Designing a minibinder against a roadblock/LC7 protein

The target is a roadblock/LC7 domain-containing protein from Hydrogenophaga, and the sequence used here may cover just one domain of it. The site consists mainly of a helix face and a neighbouring loop.

Target sequence: MNPSDLFSAAFLRQAAQELQAMIDAAVGIRSAVLATVDGFAVASAQTDGSDSARMAALASSIASIGSVATQEAGLGRCASVTLNTDQGFAVVRQLRRDGHDLVMIGISDGQALLAQVMYQANQFARRLESA

Starting binder, 83 residues: MSFKSAEEFKEEMKKFMKELAKELDGEHREQFEENAEIQFEVFFAAFEIFEENGIFNSPLLEKLLDEFEENIRRIFERIEREQ

In silico complex, binder last:
């Protein structure tokens, strides 16, 4: 399915701009993808078509597992999942826009500060949800 | 509630993916299979971790399988609409 069939051109431009703004605002974020919760890439920044499709599938599956875990633990709705590694981290952030459930994944390297990446991911989601 | 091991979970996941892939051709099948395989690997890794750590019961397994199958079904439907 082509993302332009589900989302307005204005939204797609906003999504790409906000992904790039997030990367520009935090040191060490290398790339980011916005996807549908079922794993289709909607917009990306600093990644190509093949890699963005793979990142979208990763984002979808990670978000699903997080939601199962948080519901099982009695924590309610899962807003984000963070994977902290030797080489950096991945942040998966769920959001809802115009009746669509979406997920963003951002990949960082070891130069990034986790708190800043999490802050920027939250700001990204709030800007997209409020427009 | 029907699964007794990680291997049975894996077999059910792979069977579901193969059955849907047969309904697609060319680049649509490739697109589906690539997405589904990535999701399979992530879900299965979670399942193995739960099993290895004794955090394993039928309701959790059913939830994980249901989420996997729903994601895979939705991806299939989106790709299928592209014809």
């Amino acid at each position: 399915m082509n993302p332009s069939d589900l989302f307005s051109a204005a939204f797609l431009r906003q999504a790409a701009q906000e992904l790039q703004a997030m990367i520009d605002a935090a040191v060490g974020i290398r790339s980011a993808v916005l996807a549908t919760v079922d794993g289709f890439a909607v917009a990306s920044a600093q990644t190509d078509g093949s890699d963005s499709a793979r990142m979208a599938a990763l984002a979808s599956s990670i978000a699903s597992i997080g939601s199962v875990a948080t519901q099982e633990a009695g924590l309610g709705r899962c807003a984000s999942v963070t994977l902290n590694t030797d080489q950096g981290f991945a942040v998966v952030r769920q959001l809802r826009r115009d009746g669509h459930d979406l997920v963003m994944i951002g990949i960082s390297d070891g130069q990034a500060l986790l708190a800043q990446v999490m802050y920027q991911a939250n700001q990204f989601a709030r800007r997209l949800e409020s427009a | 509630m029907s699964f007794k091991s990680a291997e049975e979970f894996k077999e059910e996941m792979k069977k579901f993916m193969k059955e849907l892939a047969k309904e697609l051709d060319g680049e649509h099948r490739e697109q589906f299979e690539e997405n589904a395989e990535i999701q399979f690997e992530v879900f299965f890794a979670a399942f193995e971790i739960f099993e290895e750590n004794g955090i394993f019961n039928s309701p959790l397994l059913e939830k994980l399988l249901d989420e996997f199958e729903e994601n895979i079904r939705r991806i299939f439907e989106r790709i299928e609409r592209e014809q």

Along the target helix, small and nonpolar side chains (Ala57, Leu58, Ser60, Ser61, Ser64, Ile65, Val68) lie between the charged Arg54 and Glu72. The loop contributes Asp38, Gly39 and Phe40, with the target's N-terminus nearby. The binder meets this surface with its helices 2 and 3.

All structures and binding effects here are computed predictions, with no experimental measurement behind them. Each mutant is made from and compared with the current lead, which is at first the starting binder.

1. What happens with Lys63 to Val and Arg78 to Tyr, both in helix 3? Prediction: The mutant is expected to bind more weakly and is set aside. The replacements remove the positive charges that pair with target Glu72 and Asp38. Losing these salt bridges is a plausible cause, but the mutant cannot be placed reliably on the target, so its contacts are unknown.

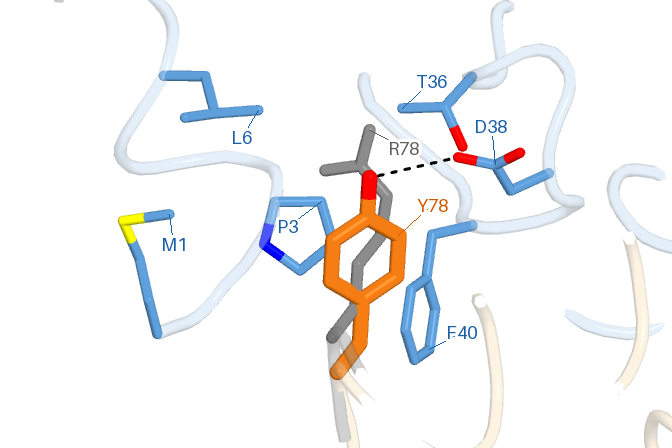
Arg78 to Tyr near target Thr36, Asp38 and Phe40, with the old side chain gray, the new one orange and target residues blue. The close-ups each come from a single predicted structure, whose polar contacts are dashed; only those that persist from model to model count as bonds in the text.

2. How does the binder fare with Ala46 to Ile in helix 2 and Glu67 to Leu in helix 3? Prediction: The pair is predicted to impair binding and is dropped. The original residues rest against target Ile65 and Val68, respectively. More hydrophobic side chains might seem suited to such partners, but shape may matter too. No dependable model of the complex shows which replacement is responsible.

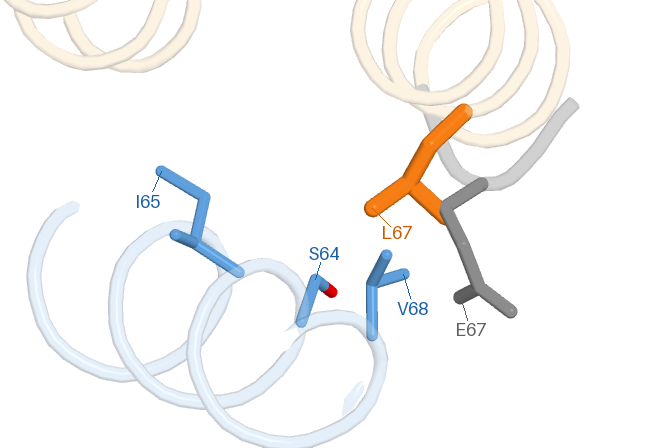
Glu67 to Leu beside target Ser64, Ile65 and Val68.

3. What follows from Gln39 to Ser and Phe43 to Ile in helix 2? Prediction: Binding is predicted to weaken, so the current lead stays. Binder Gln39 hydrogen-bonds to the backbone of target Asp38, while Phe43 covers target Ser61, Ser64 and Ile65. The smaller side chains may fall short of these partners, although their placement is uncertain.

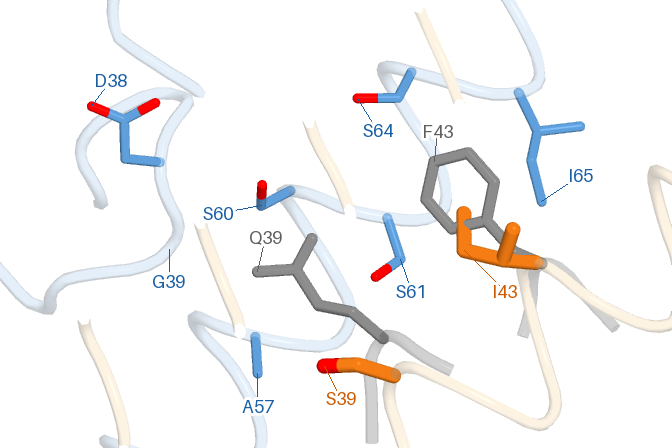
Gln39 to Ser and Phe43 to Ile, with target Asp38, Ala57, Ser61, Ser64 and Ile65.

4. What about Gln39 to Ala together with Arg78 to Gln? Prediction: This mutant is predicted to bind more weakly and is not kept. Alanine cannot make the side-chain hydrogen bond to the backbone of target Asp38, and neutral glutamine cannot form a salt bridge with its carboxylate. Either loss could matter, and the bound arrangement is unresolved.

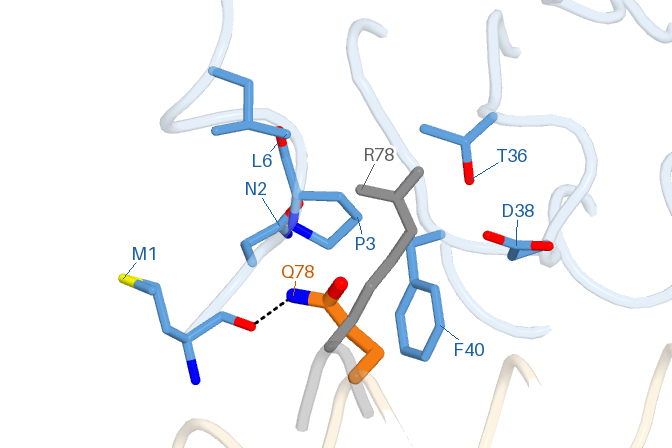
Arg78 to Gln near target Met1, Thr36, Asp38 and Phe40.

5. What do Pro59 to Arg and Glu67 to Lys do in helix 3? Prediction: They are predicted to strengthen binding, and the mutant becomes the current lead. Binder position 59 has no lasting target contact before or after, while position 67 shifts from target Val68 to Ser64. Added positive charge may suit a site bearing Asp38 and Glu72, but the contacts single out neither replacement.

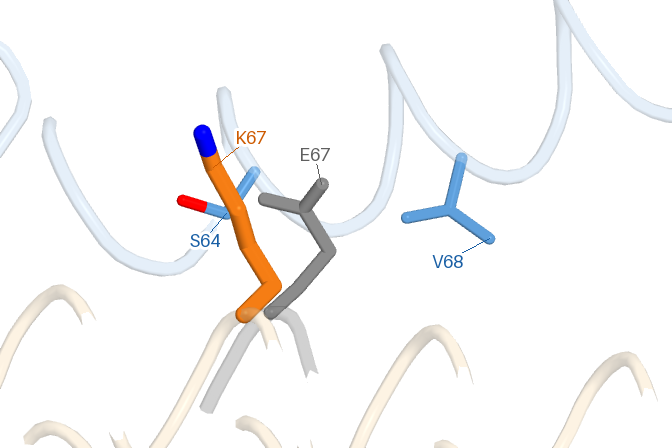
Glu67 to Lys beside target Ser64 and Val68.

6. What is the effect of Glu34 to Pro in helix 2 with Arg59 to Lys? Prediction: Weaker binding is predicted, and both are discarded. Binder Glu34 only grazes target Ser50 and Arg54, and neither new residue holds a contact. Nearby, binder Gln39 trades its hydrogen bond to the target Asp38 backbone for one to Ser60. Proline, which lacks a backbone NH, may disturb the helix, though it is not tested alone.

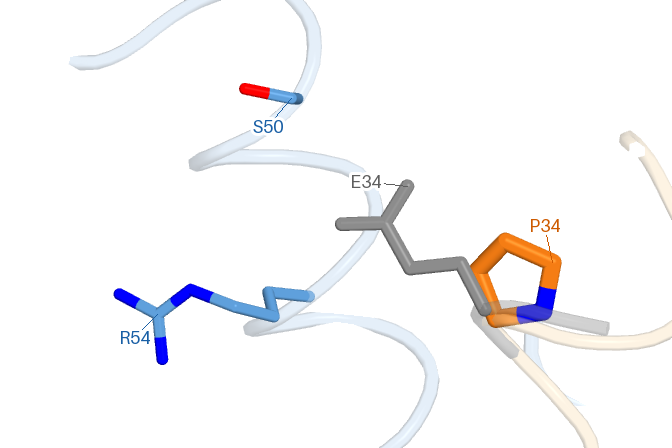
Glu34 to Pro near target Ser50 and Arg54.

7. How does Asn71 to Gln, in helix 3, affect binding? Prediction: It is predicted to impair binding, so asparagine stays. Both amides hydrogen-bond to target Ser60 and Ser64, and glutamine also reaches the backbone of target Val37. However, binder Gln39, Arg74 and Ile75 lose contact with target Ala57, Asp38 and Gly39, respectively. The longer side chain may shift the interface at a cost that new contacts do not repay.

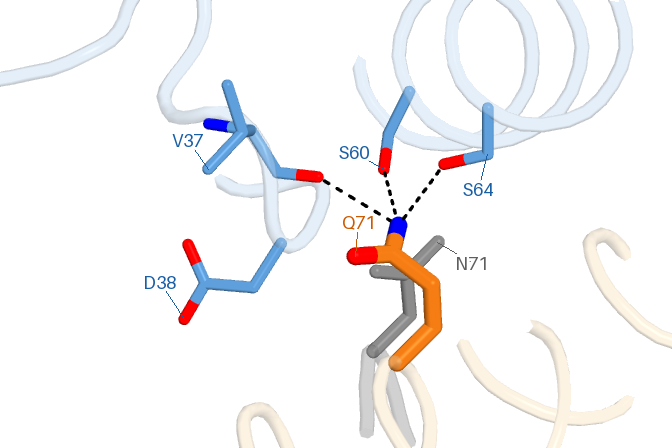
Asn71 to Gln among target Val37, Asp38, Ser60 and Ser64.

8. What comes of Arg74 to Asn in helix 3? Prediction: Computed binding is about the same, and the current lead is retained. Either side chain lies against target Asp38, which suggests that this contact does not need a positive charge.

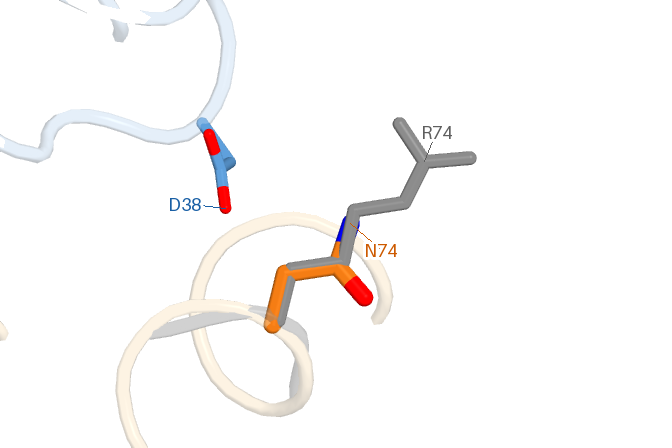
Arg74 to Asn beside target Asp38.

9. How do Asn35 to Gln and Phe43 to Ser fare in helix 2? Prediction: The mutant is predicted to bind far more weakly and is dropped. Binder Asn35 hydrogen-bonds to the backbone of target Gly39, a geometry that a longer amide could upset. Serine also removes the ring lying across the target helix. Without a trustworthy bound structure, both explanations are tentative.

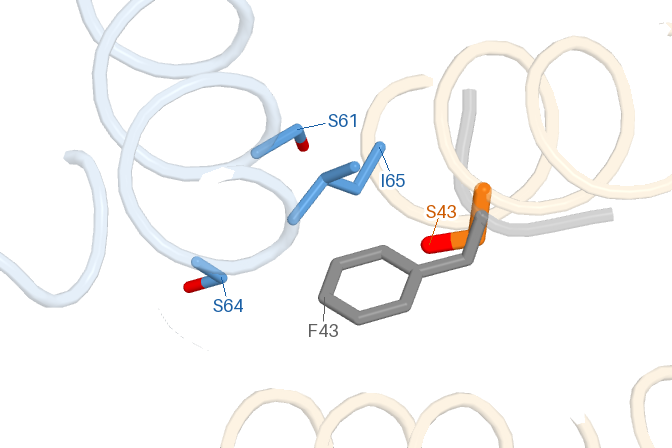
Phe43 to Ser facing target Ser61, Ser64 and Ile65.

10. What results from Gln39 to Val in helix 2 and Ile75 to Glu in helix 3? Prediction: Together they are predicted to weaken binding greatly, and neither is kept. Valine cannot reproduce glutamine's hydrogen bond to the target loop. Binder Ile75 sits on target Asp38, Gly39 and Phe40, where glutamate would probably bury one negative charge beside another. The new contacts cannot be assigned with confidence.

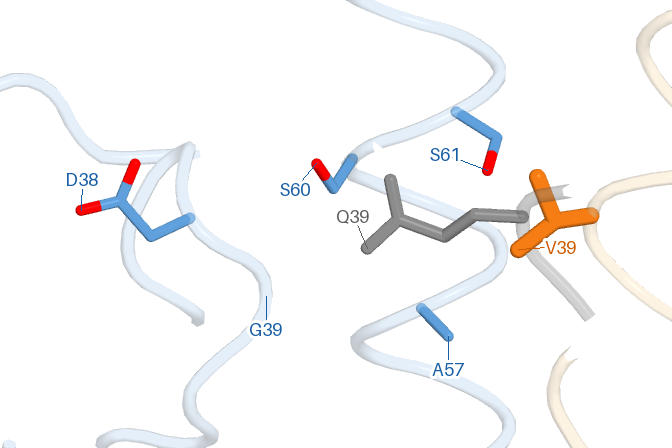
Gln39 to Val near target Asp38, Ala57 and Ser61.

11. What happens with Glu34 to Gln and Asn35 to Arg? Prediction: These are predicted to impair binding, leaving the current lead in place. Binder position 34 loses its faint contacts, while Arg35 keeps the bond to target Gly39 and adds contact with Phe40. Yet binder Gln39 lets go of target Asp38 and Ala57, and binder Ala46 leaves target Ile65. Those losses may outweigh the local gain.

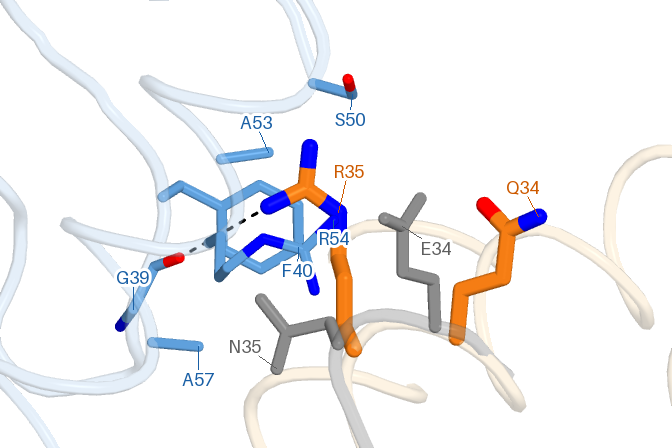
Asn35 to Arg and Glu34 to Gln, with target Gly39, Phe40, Ser50 and Arg54.

12. What does Phe43 to Asn do by itself? Prediction: The mutant is predicted to bind more weakly, so phenylalanine remains. Where the ring covers target Ser61, Ser64 and Ile65, asparagine merely brushes Ser61 and Ile65. Binder Gln39 also loses contact with target Ser61. Despite its serines, this patch appears to prefer a broad nonpolar cover to a small polar partner.

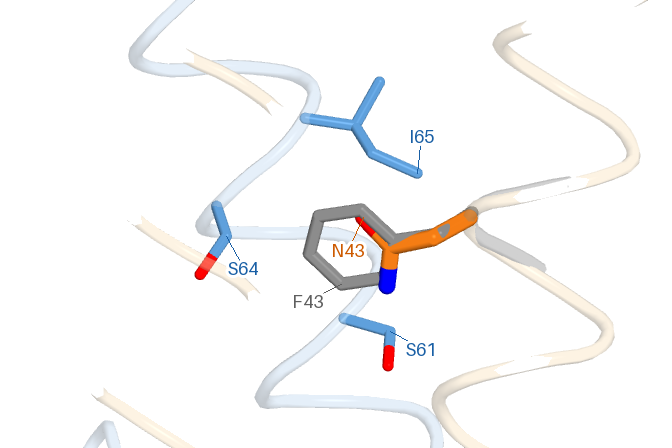
Phe43 to Asn facing target Ser61, Ser64 and Ile65.

13. How does the binder respond to Val42 to Asp in helix 2? Prediction: Much weaker binding is predicted, and valine is retained. Valine presses on target Ser61, amid the nonpolar Ala57, Leu58 and Ile65. No reliable complex emerges for the mutant, but stripping water from a carboxylate in these surroundings is likely to be costly.

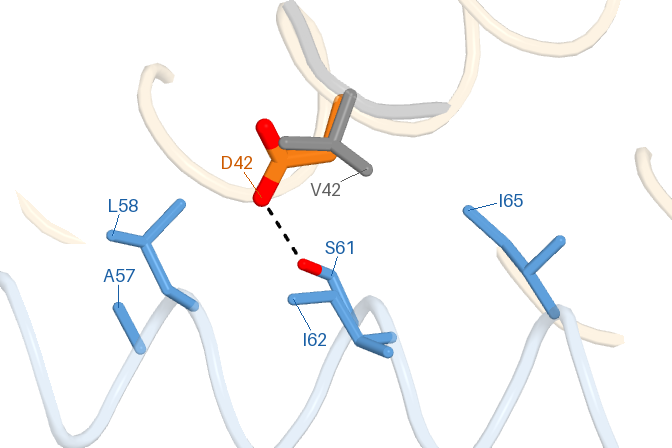
Val42 to Asp near target Ala57, Leu58, Ser61, Ile62 and Ile65.

14. What is the result of Ile75 to Phe? Prediction: The mutant is predicted to bind far more tightly and becomes the current lead. Its target partners remain Asp38, Gly39 and Phe40, so their identity does not explain the gain. A flat ring may fit better over the exposed glycine backbone and against the target's own ring. The gain comes even though binder Glu82 now lies near the similarly charged target Asp5.

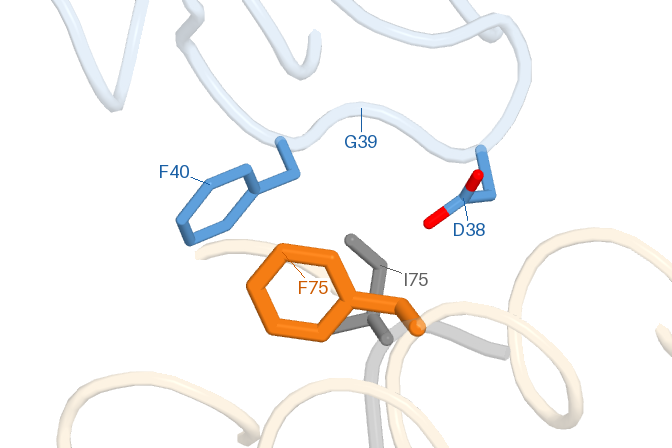
Ile75 to Phe against target Asp38, Gly39 and Phe40.

15. What follows from Arg59 to Ile and Arg74 to Met? Prediction: The pair is predicted to improve binding, and both enter the current lead. Binder Arg59, which by now forms a salt bridge with target Glu72, gives way to a residue with no steady contact, while Asn57 in a binder loop gains a hydrogen bond to that glutamate. Methionine preserves the contact with target Asp38. The new bond or altered packing may help, but the two replacements cannot be judged separately.

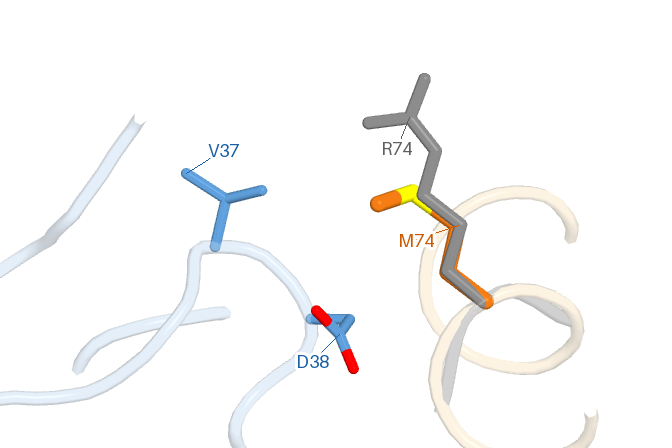
Arg74 to Met beside target Val37 and Asp38.

16. What about Glu34 to Asp combined with Lys63 to Glu? Prediction: They are predicted to weaken binding and are discarded. The shorter aspartate loses the salt bridge that binder Glu34 makes with target Arg54 in the current lead. At binder position 63, attraction to target Glu72 turns into a meeting of like charges, and the bond from binder Asn57 disappears. Disruption at either end of the site could contribute.

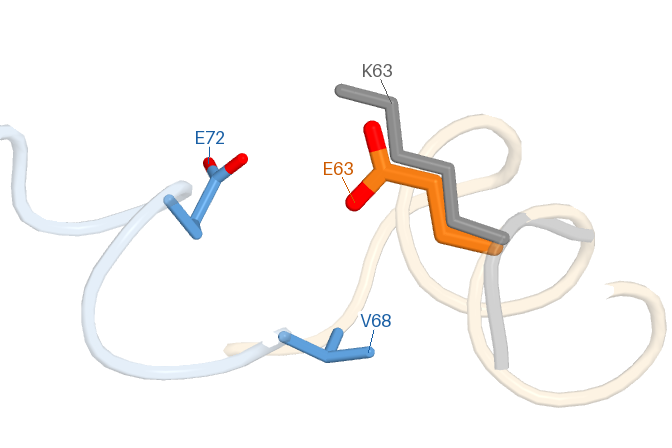
Lys63 to Glu near target Val68 and Glu72.

17. How do Arg81 to Ile and Glu82 to Leu act at the end of helix 3? Prediction: Predicted binding is essentially unchanged, and neither is adopted. Binder position 81 loses its glancing contact with target Met1 and Leu6. Binder Leu82 rests on target Met1 and Asp5, removing the like-charge pairing. This edge may contribute little, or the effects may cancel.

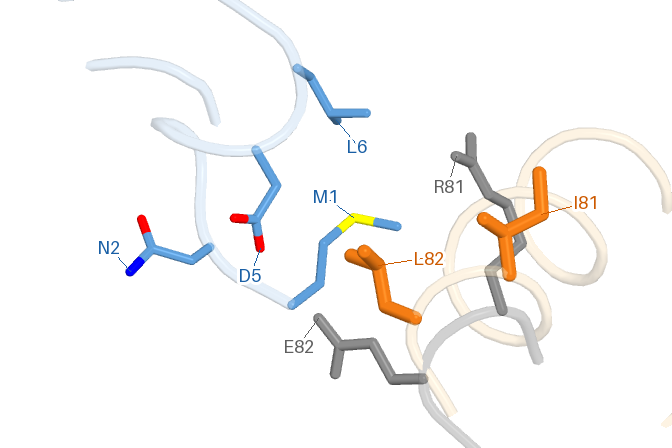
Glu82 to Leu and Arg81 to Ile near target Met1, Asn2, Asp5 and Leu6.

18. What do Ala46 to Val in helix 2 and Leu60 to Ile in helix 3 bring? Prediction: The mutant is predicted to bind more weakly, so the current lead stands. Valine meets target Ile65 more fully than alanine, and isoleucine stays against target Glu72. However, binder Phe43 loses target Ser64, and binder Asn57 loses its bond to Glu72. Side chains that branch close to the backbone may nudge their neighbours out of place.

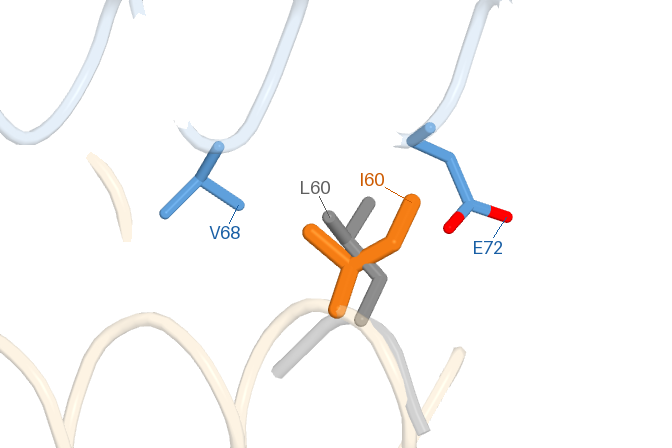
Leu60 to Ile beside target Val68 and Glu72.

The best design overall is mutant 15, which is predicted to bind far more tightly than the starting binder and has a confidently modelled interface. It carries Pro59 to Ile, Glu67 to Lys, Arg74 to Met and Ile75 to Phe.

Final sequence: MSFKSAEEFKEEMKKFMKELAKELDGEHREQFEENAEIQFEVFFAAFEIFEENGIFNSILLEKLLDKFEENIRMFFERIEREQ

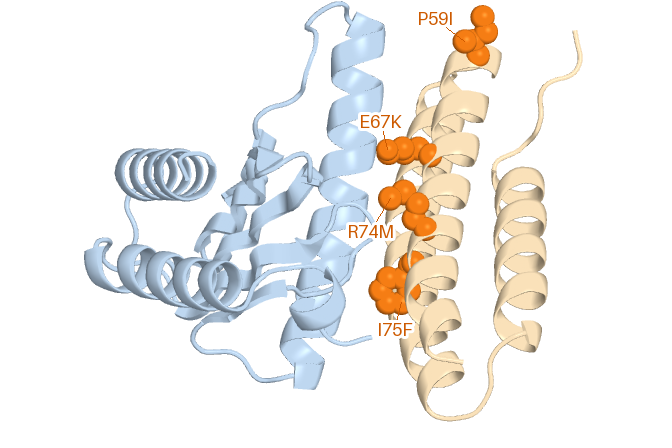
The final complex, with the target pale blue, the binder pale orange and side chains that differ from the start as orange spheres.

At the target loop, the predictions favor an aromatic ring at binder position 75, the only gain traced to a single replacement. They also favor keeping binder Asn35 and Gln39 for hydrogen bonds to the loop's backbone, and Arg78 for its salt bridge to target Asp38, though that evidence comes from paired replacements. Binder position 74 accepts neutral side chains.

Along the target helix, the predictions favor nonpolar cover from binder Val42 and Phe43, with the short amide of Asn71 meeting target Ser60 and Ser64. Binder Ile38 and Leu64 also pack here but are untested. Lys67 is favored only as part of a pair, and paired replacements likewise support keeping binder Glu34 opposite target Arg54 and binder Lys63 opposite target Glu72.

The predictions argue against an acid at binder position 42, small polar residues at 43 and a longer amide at 71. Less directly, they disfavor acids at 63 and 75, proline at 34 and branched side chains at 46. An added contact is best weighed against what it displaces elsewhere in the interface.